# Changing a minibinder against a Pseudomonas reductase family protein

The target is a phosphoadenosine phosphosulfate reductase family protein from Pseudomonas aeruginosa. Its site consists of a beta strand and the surrounding helices and loops.

Target sequence: MAGKHYQDADVHAATLSRLRLVFRNFERVCVAFSGGKDSSVTLQLALDVARELGRSPVDVLFIDLEGQYQATIDHVSEMLGRPDVRPWWVCLPLNLRNASSLEEPYWCCWEPGAEADWVRPLPKHPGVISDPGFFPFYRYRMEFEEFVAGFNAWLSREEPTAFLVRSE

Starting binder, 80 residues: RTYRLRRDEVDIVEDNEDRGYRLVSYELGGVRFDSVLLRAGDPNAPPDFDDLPDFDDDLIVMEFFRFDDDGDIVIDLRDQ

This is the structural model for those sequences.
């Protein structure tokens, strides 16, 4: 217990120091946000550092794969609604690998024409992007990893851009 | 203003040609950073985020790399 508390404080200070270096060295910073606990801590610290350095708002990417619990979505909506966040809430059909089925090795979130089968309706949030024509790099049912690469390249626009991902 | 890290300032930890990425390590302000460099202009798949190795720090920076005219890896950084 005591060792864990001390470790958390050291990690916190180290994270802040690294974030300051990132904001000082990159023209643009985008935080990949999953809505999870560790991702939420990273995002909050990035927002704090950005405010300290006059770098608000921060770009935040949430790729919505349809299947998240409502409590997670409520949390994402709260964070992406902050005035110091520039939200990118992506709700587009993406091809996802189904590791548990050889017969159906892929499935697609937000499949057009299958709205009755969607786990939940599209969120109502100003940061939501559900128009397949919005991103010039997007192709119907592209792989999740292809979307990430395309978004990163698109957002960067030849400026130094850091995409922050929480390591487990 | 833009700084450039040259190839001798960047340690290549892993070069995964099949997945179109490199894992690199470099220093900013005396602090070691790990980055996932995605091949510029290639929409073919970066690594699955779950497949990234455990790094010593808790932040991973992704950036597109490119080669300059001399064949060096370029990571453009903001001039401080």
């Amino acid at each position: 217990m005591a060792g864990k508390h001390y470790q958390d404080a050291d990690v916190h200070a180290a994270t802040l120091s690294r974030l300051r270096l990132v904001f000082r060295n990159f023209e643009r910073v985008c935080v990949a946000f999953s809505g999870g606990k560790d991702s939420s801590v990273t995002l909050q610290l990035a927002l704090d550092v950005a405010r300290e350095l006059g770098r608000s708002p921060v770009d935040v990417l949430f790729i919505d794969l349809e299947g998240q619990y409502q409590a997670t979505i409520d949390h994402v909506s709260e964070m992406l609604g902050r005035p110091d966040v520039r939200p990118w809430w992506v709700c587009l059909p993406l091809n996802l690998r189904n590791a548990s089925s050889l017969e159906e090795p892929y499935w697609c979130c937000w499949e057009p024409g299958a709205e009755a089968d969607w786990v939940r309706p599209l969120p109502k949030h100003p940061g939501v992007i559900s128009d397949p024509g919005f991103f010039p790099f997007y192709r119907y049912r592209m792989e999740f990893e292809e979307f990430v690469a395309g978004f990163n390249a698109w957002l960067s626009r030849e400026e130094p851009t850091a995409f922050l991902v929480r390591s487990e | 203003r833009t700084y450039r890290l040259r190839r001798d300032e960047v340690d290549i930890v892993e070069d995964n040609e099949d997945r179109g990425y490199r894992l690199v390590s470099y220093e900013l302000g005396g602090v070691r950073f790990d980055s996932v460099l995605l091949r510029a202009g290639d929409p073919n798949a970066p690594p699955d985020f779950d497949d990234l190795p455990d790094f010593d720090d808790d932040l991973i920076v992704m950036e597109f790399f490119r080669f300059d005219d001399d064949g060096d890896i370029v990571i453009d950084l903001r001039d401080q």

All structures and outcomes here come from computation, not from measurements of binding. Every change is in the binder, and each step is compared with the current lead, the best design so far.

## Phe33Ile, Val61Ile, Phe64Asp and Arg78Gln

The starting binder has no reliable pose, so its contacts are unknown. Do these changes, three in strands and one in a loop, weaken the interaction?

Yes, the predicted interaction weakens. The variant also lacks a reliable pose, so contacts offer no explanation.

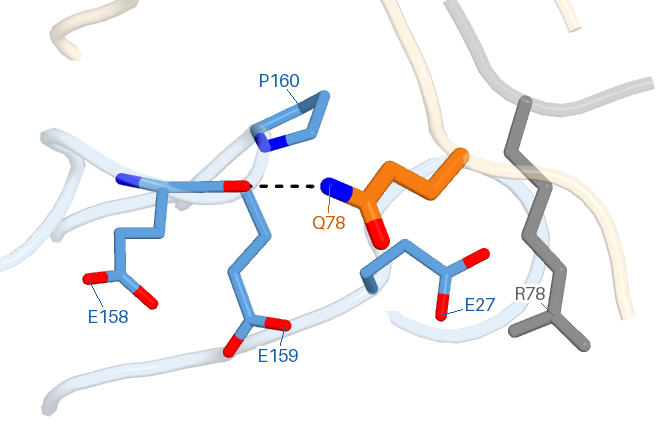
Arg78Gln (old side chain gray, new orange) is shown with target Glu27, Glu158, Glu159 and Pro160 (blue), the old binder overlaid on the new pose. In every panel, a dashed line is a polar contact in that particular model; the discussion ignores those that don't recur across predictions.

## Leu38Phe and Asp58Asn

Enlarging strand residue Leu38 and neutralizing loop residue Asp58 would impair recognition of the target. True?

True, predicted recognition suffers. The binder's placement remains uncertain, as does the cause.

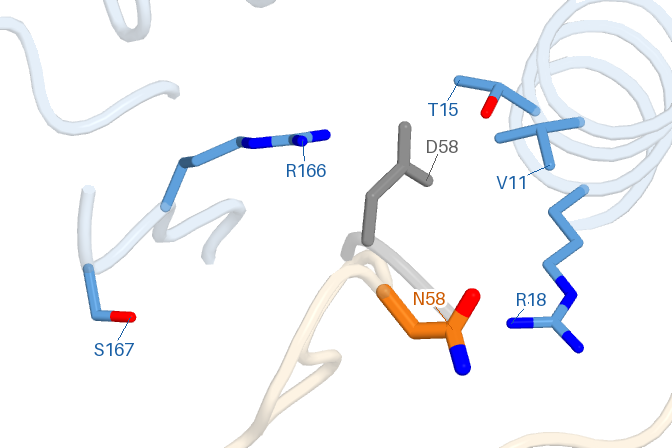
Asp58Asn is shown with target Thr15, Arg18 and Arg166.

## Arg78Lys

This loop change keeps the positive charge. Is binding stronger or weaker?

Weaker, in the prediction, with no dependable pose to say why. The starting design remains the current lead.

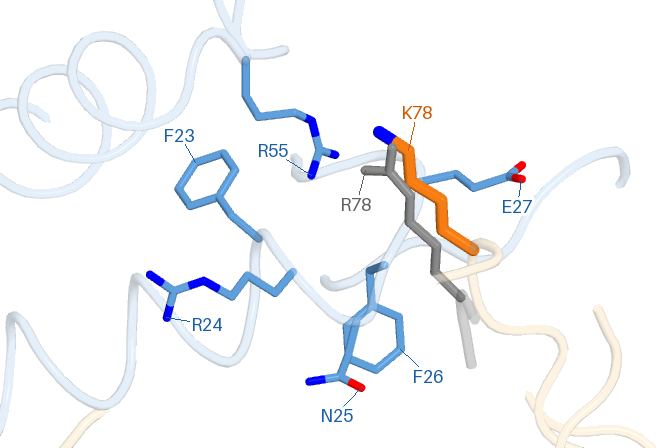
Arg78Lys is shown with target Phe23 through Glu27 and Arg55.

## Phe33Leu and Pro43Asn

A strand loses an aromatic ring and a loop loses a proline, neither with known contacts. Does this variant retain less affinity than the current lead?

No, it is predicted to hold far more, and it becomes the current lead. A definite pose emerges, with Leu33 against target Arg18 and Leu21, while Asn43 makes no lasting contact. Leucine may fit that helix better, or asparagine may relax the binder's loop; the effects cannot be separated.

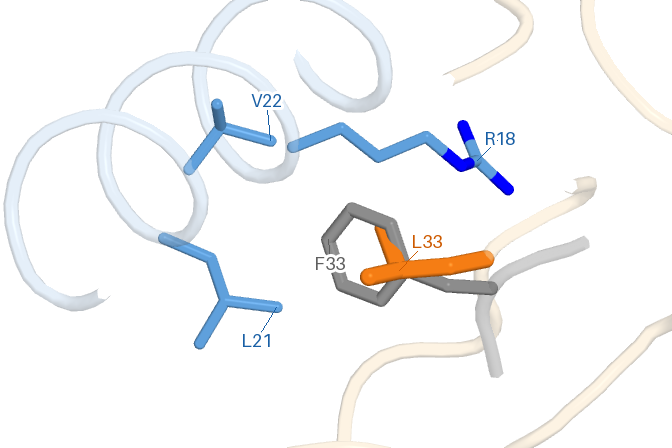
Phe33Leu is shown with target Arg18, Leu21 and Val22.

## Phe64Leu

Strand residue Phe64 rests on target Asn152 and Ala153. Does leucine here weaken the interaction?

No, the modelled interaction tightens, and the change is kept. Leu64 meets target Ala153 and Ser156. Binder Leu38 and the Met62 backbone now engage target Asn152, and binder Arg78 hydrogen-bonds to the backbone of target Phe23. The smaller side chain may let the sheet settle closer.

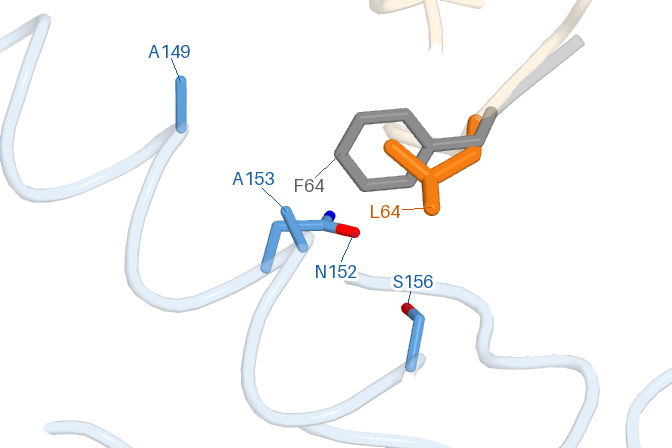
Phe64Leu is shown with target Asn152, Ala153 and Ser156.

## Asp76Pro

Strand residue Asp76 grazes target Phe26 and Pro160. Proline here would impair recognition. True?

True, computed recognition declines. Pro76 rests on target Pro160 and binder Ile60 reaches target Val165, but binder Asn44 leaves target Ala149 and the Met62 backbone loses its bond to target Asn152. Small shifts in the sheet may outweigh the added packing in this design.

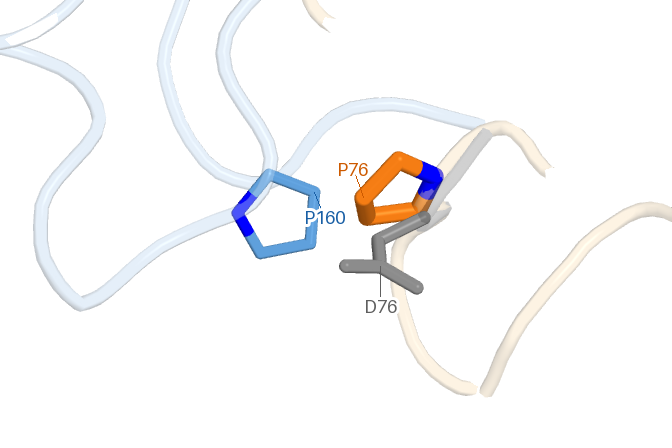
Asp76Pro is shown with target Pro160.

## Leu33Lys, Leu59Phe, Ile60Phe and Glu63Gly

Leu33 touches target Arg18 and Leu21. Along the binder's fifth strand, Leu59 meets target Leu19 and Leu164, Ile60 pairs backbones with target Val165, and Glu63 touches target Phe26. Is the variant's binding stronger or weaker?

Far weaker, as predicted, with no reliable pose. Added charge, bulky rings and a flexible glycine could each disturb packing or strand pairing.

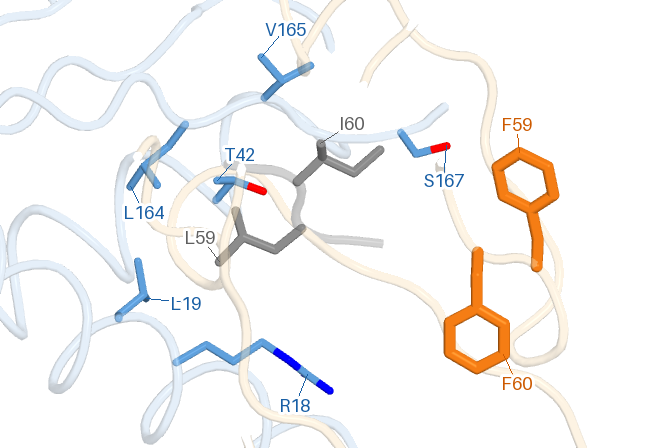
Leu59Phe and Ile60Phe are overlaid on the earlier pose with target Leu19, Leu164 and Val165.

## Asn44Gly, Asp48Asn, Phe49Leu and Glu63Asp

In a binder loop, Asn44 touches target Ala149, Asp48 adjoins the like-charged target Glu145, and Phe49 covers target Val148 and Val165. Strand residue Glu63 meets target Phe26. Does the variant retain less affinity?

Yes, it is expected to retain far less, and its placement becomes uncertain. Shorter side chains may sacrifice more packing than any relief of charge repulsion repays.

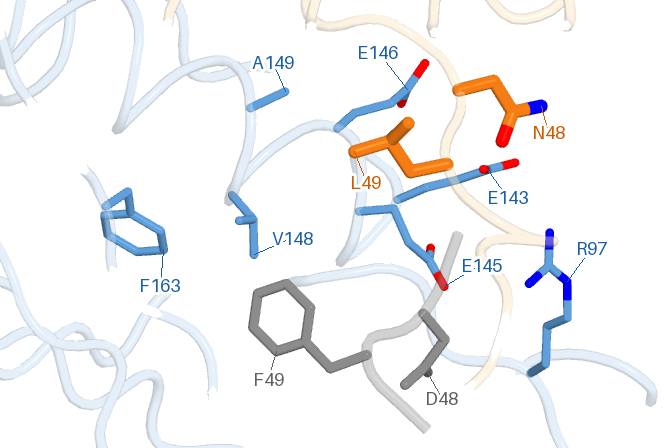
Phe49Leu and Asp48Asn are overlaid on the earlier pose with target Glu145, Val148 and Ala149.

## Val31Tyr, Leu33Tyr, Leu38Ser and Leu64Gly

On the binder's sheet, Val31 and Leu33 meet target Arg18 and Leu21, Leu38 meets target Ala149 and Asn152, and Leu64 meets target Ala153 and Ser156. Do these changes weaken the interaction?

Yes, the predicted interaction weakens greatly, leaving no trustworthy pose. Crowding at one helix and lost packing at the other are plausible, though no single change can be blamed.

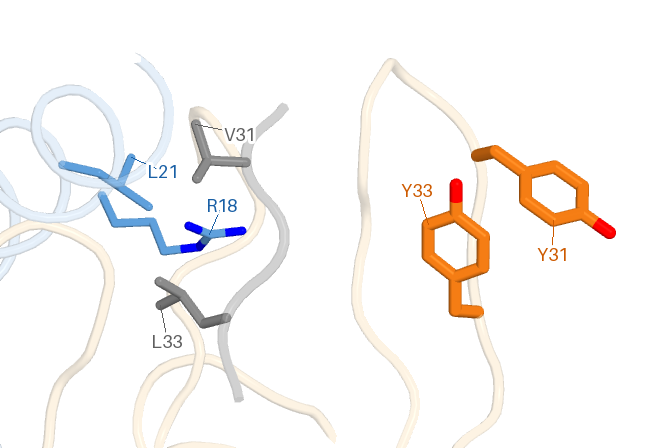
Val31Tyr and Leu33Tyr are overlaid on the earlier pose with target Arg18 and Leu21.

## Asp76Val

Asp76 only brushes target Phe26 and Pro160. Valine here would impair recognition. True?

True, modelled recognition falls sharply, and the pose is no longer dependable. Valine usually suits strands, and aspartate's faint contacts do not explain the loss.

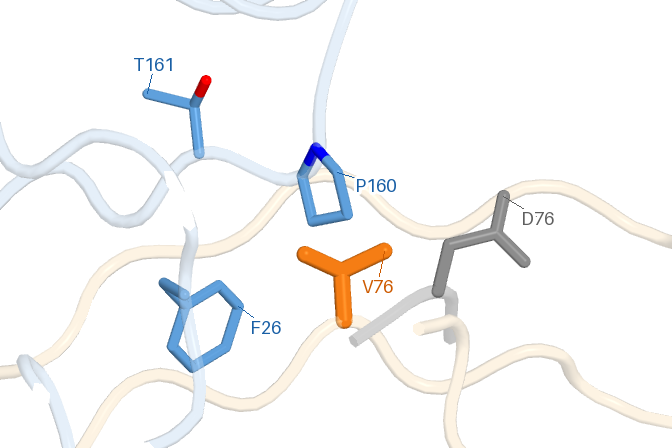
Asp76Val is overlaid on the earlier pose with target Phe26, Pro160 and Thr161.

## Tyr3Leu, Gly29Asp, Phe55Leu and Glu63Ile

Strand residue Tyr3 and loop residue Phe55 make no lasting target contact. Loop residue Gly29 grazes target Leu21, and strand residue Glu63 lies on target Phe26. Is the variant's binding stronger or weaker?

Stronger, by prediction, and all four changes carry forward. Asp29 touches target Leu21 and hydrogen-bonds to target Asn25, while Ile63 spans target Phe26 and Ala162. Leu3 and Leu55 find no steady partner. Elsewhere, binder Ala45 gains packing on target Glu145 and Glu146, and Asp58 loses its salt bridge to target Arg166. The new hydrogen bond and nonpolar fit may help, but neither is tested alone.

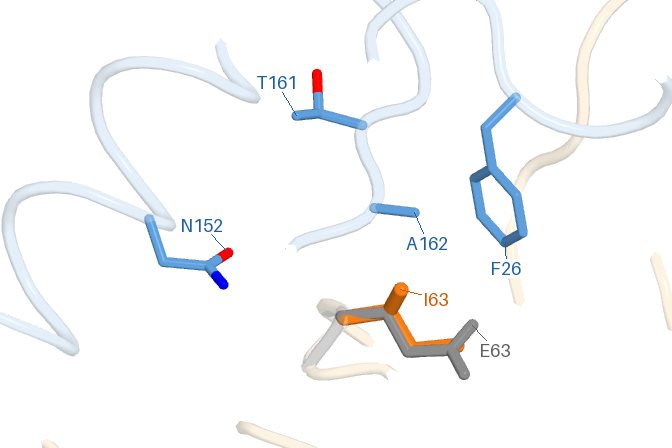
Glu63Ile is shown with target Phe26, Asn152, Thr161 and Ala162.

## Asp76Pro, revisited

Asp76 still skims target Phe26 and Pro160. With proline here, does the variant retain less affinity than the current lead?

No, predicted affinity is about the same, and the change is not kept. Pro76 again meets target Pro160, and binder Asp58 regains its salt bridge to target Arg166. Proline's cost apparently depends on the surrounding design.

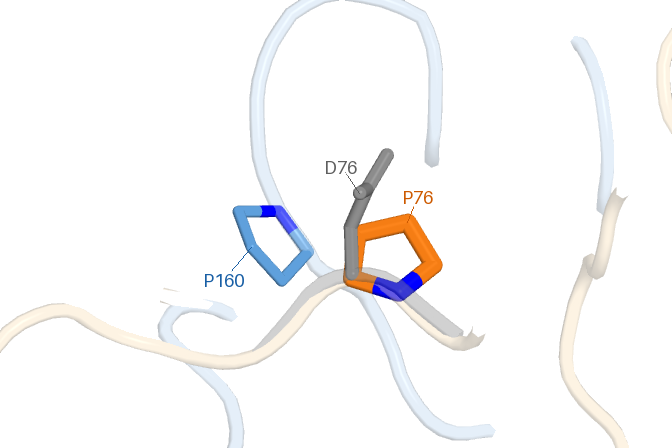
Asp76Pro is shown beside target Pro160.

## Asp29Ser, Arg32Glu, Ile60Met and Met62Phe

Asp29 bonds to target Asn25, and the Arg32 backbone to target Arg18. Ile60 and Met62 pair backbones with target Val165 and Phe163, and Met62 also contacts target Val148 and Asn152. Do these changes weaken the interaction?

Yes, the computed interaction is much weaker. Strand pairing survives, with Met60 touching target Ser167 and Phe62 touching target Val165. However, Ser29 and Glu32 lose their hydrogen bonds, Phe62 leaves target Val148 and Asn152, and binder Arg19 loses its salt bridge to target Glu143. Pairing alone seems insufficient.

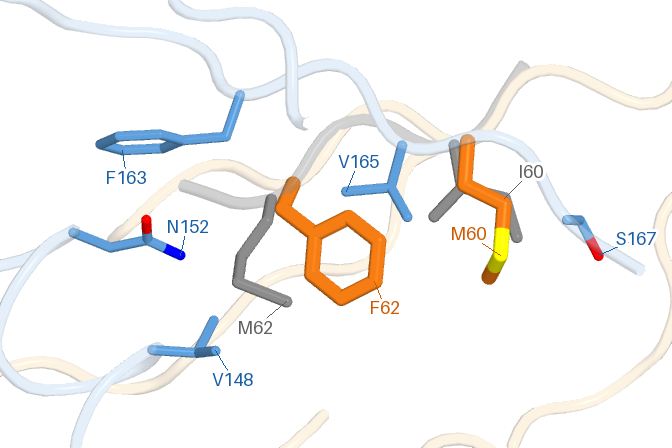
Met62Phe and Ile60Met are shown with target Val148, Asn152, Phe163, Val165 and Ser167.

## Val61Ile

Strand residue Val61 sits on target Ala162. The slightly larger isoleucine would impair recognition. True?

Not true; predicted recognition stays about steady, and valine remains. Ile61 additionally reaches target Val22 and Phe26, suggesting spare room that brings little benefit when filled.

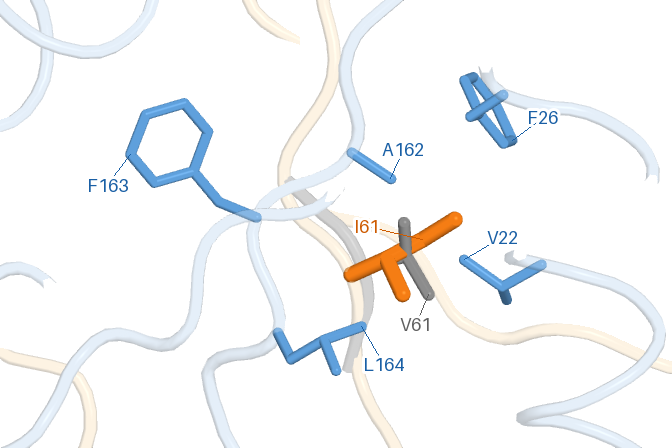
Val61Ile is shown with target Val22, Phe26 and Ala162.

## Tyr26Phe and Asn43Pro

Neither binder Tyr26, in a strand, nor Asn43, in a loop, consistently touches the target. Is the variant's binding stronger or weaker?

Weaker, as modelled. Neither new residue makes steady contact, yet the pose shifts. Despite gains elsewhere, binder Arg19, Asp29 and Arg32 lose contacts with target Glu143, Leu21 and Arg18, respectively. Either change may act indirectly through the binder's shape.

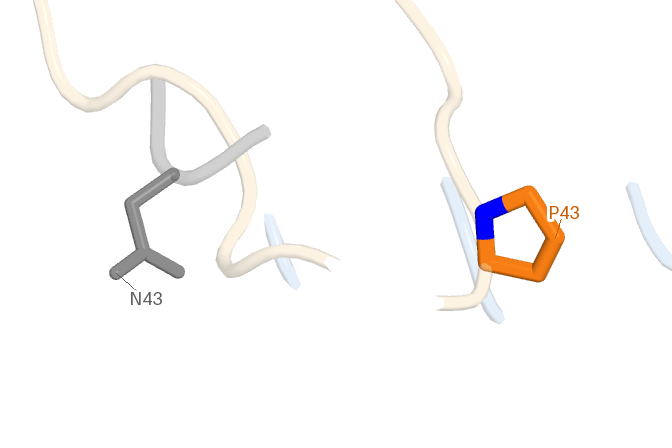
Asn43Pro is shown with the old binder overlaid on the new pose and no target residue close enough to draw.

## Arg78Lys, revisited

Arg78 now lies along target Asn25, Phe26 and Glu27, near the like-charged target Arg55. It bonds to the backbones of target Phe23 and Asn25 and forms a salt bridge with target Glu27. Does the lysine variant retain less affinity?

No, expected affinity is about equal, and arginine stays. Lys78 keeps the packing and the backbone bond to target Asn25 but loses the other bond and the salt bridge. Those seem dispensable here, although the same change hurts the starting design.

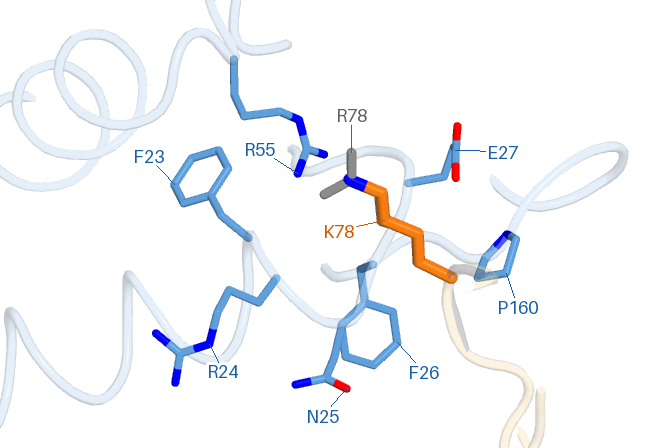
Arg78Lys is shown with target Phe23, Asn25, Phe26, Glu27 and Arg55.

## What this target wants from a binder

The best design carries Tyr3Leu, Gly29Asp, Phe33Leu, Pro43Asn, Phe55Leu, Glu63Ile and Phe64Leu. It has a confidently modelled interface and is predicted to bind far better than the start.

Final sequence: RTLRLRRDEVDIVEDNEDRGYRLVSYELDGVRLDSVLLRAGDNNAPPDFDDLPDLDDDLIVMILFRFDDDGDIVIDLRDQ

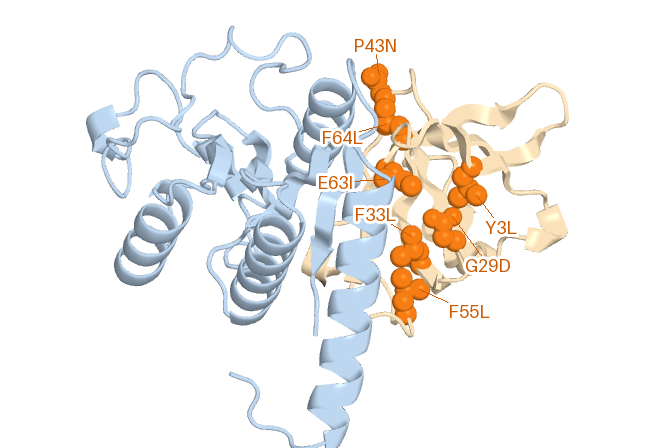
The final complex shows the target in pale blue and the binder in pale orange, with changed side chains as orange spheres.

The predictions favor a binder strand that pairs through positions 60 and 62 with target Val165 and Phe163, surrounded by moderately sized nonpolar side chains. Binder Val31, Leu33 and Leu59 cover the target helix around Arg18 and Leu21, while Leu38, Met62 and Leu64 line the target helix from Val148 to Ser156. Leucine over phenylalanine at 64 is the only gain isolated to one change.

The favored design also sets Phe49 against target Val148 and Val165, and Ile63, Ile75 and Leu77 around target Phe26. Polar partners complete the interface: Asp29 with target Asn25, Arg19 with target Glu143, and Asp57 with target Arg18. In this setting, position 61 accepts valine or isoleucine, and 78 accepts arginine or lysine.

The predictions disfavor valine at 76 and find no benefit in proline there. On the weaker evidence of combined changes, they also argue against aromatic rings at 31, 33, 59, 60 and 62, smaller residues at 38 and 49, glycine at 63 or 64, and proline at 43.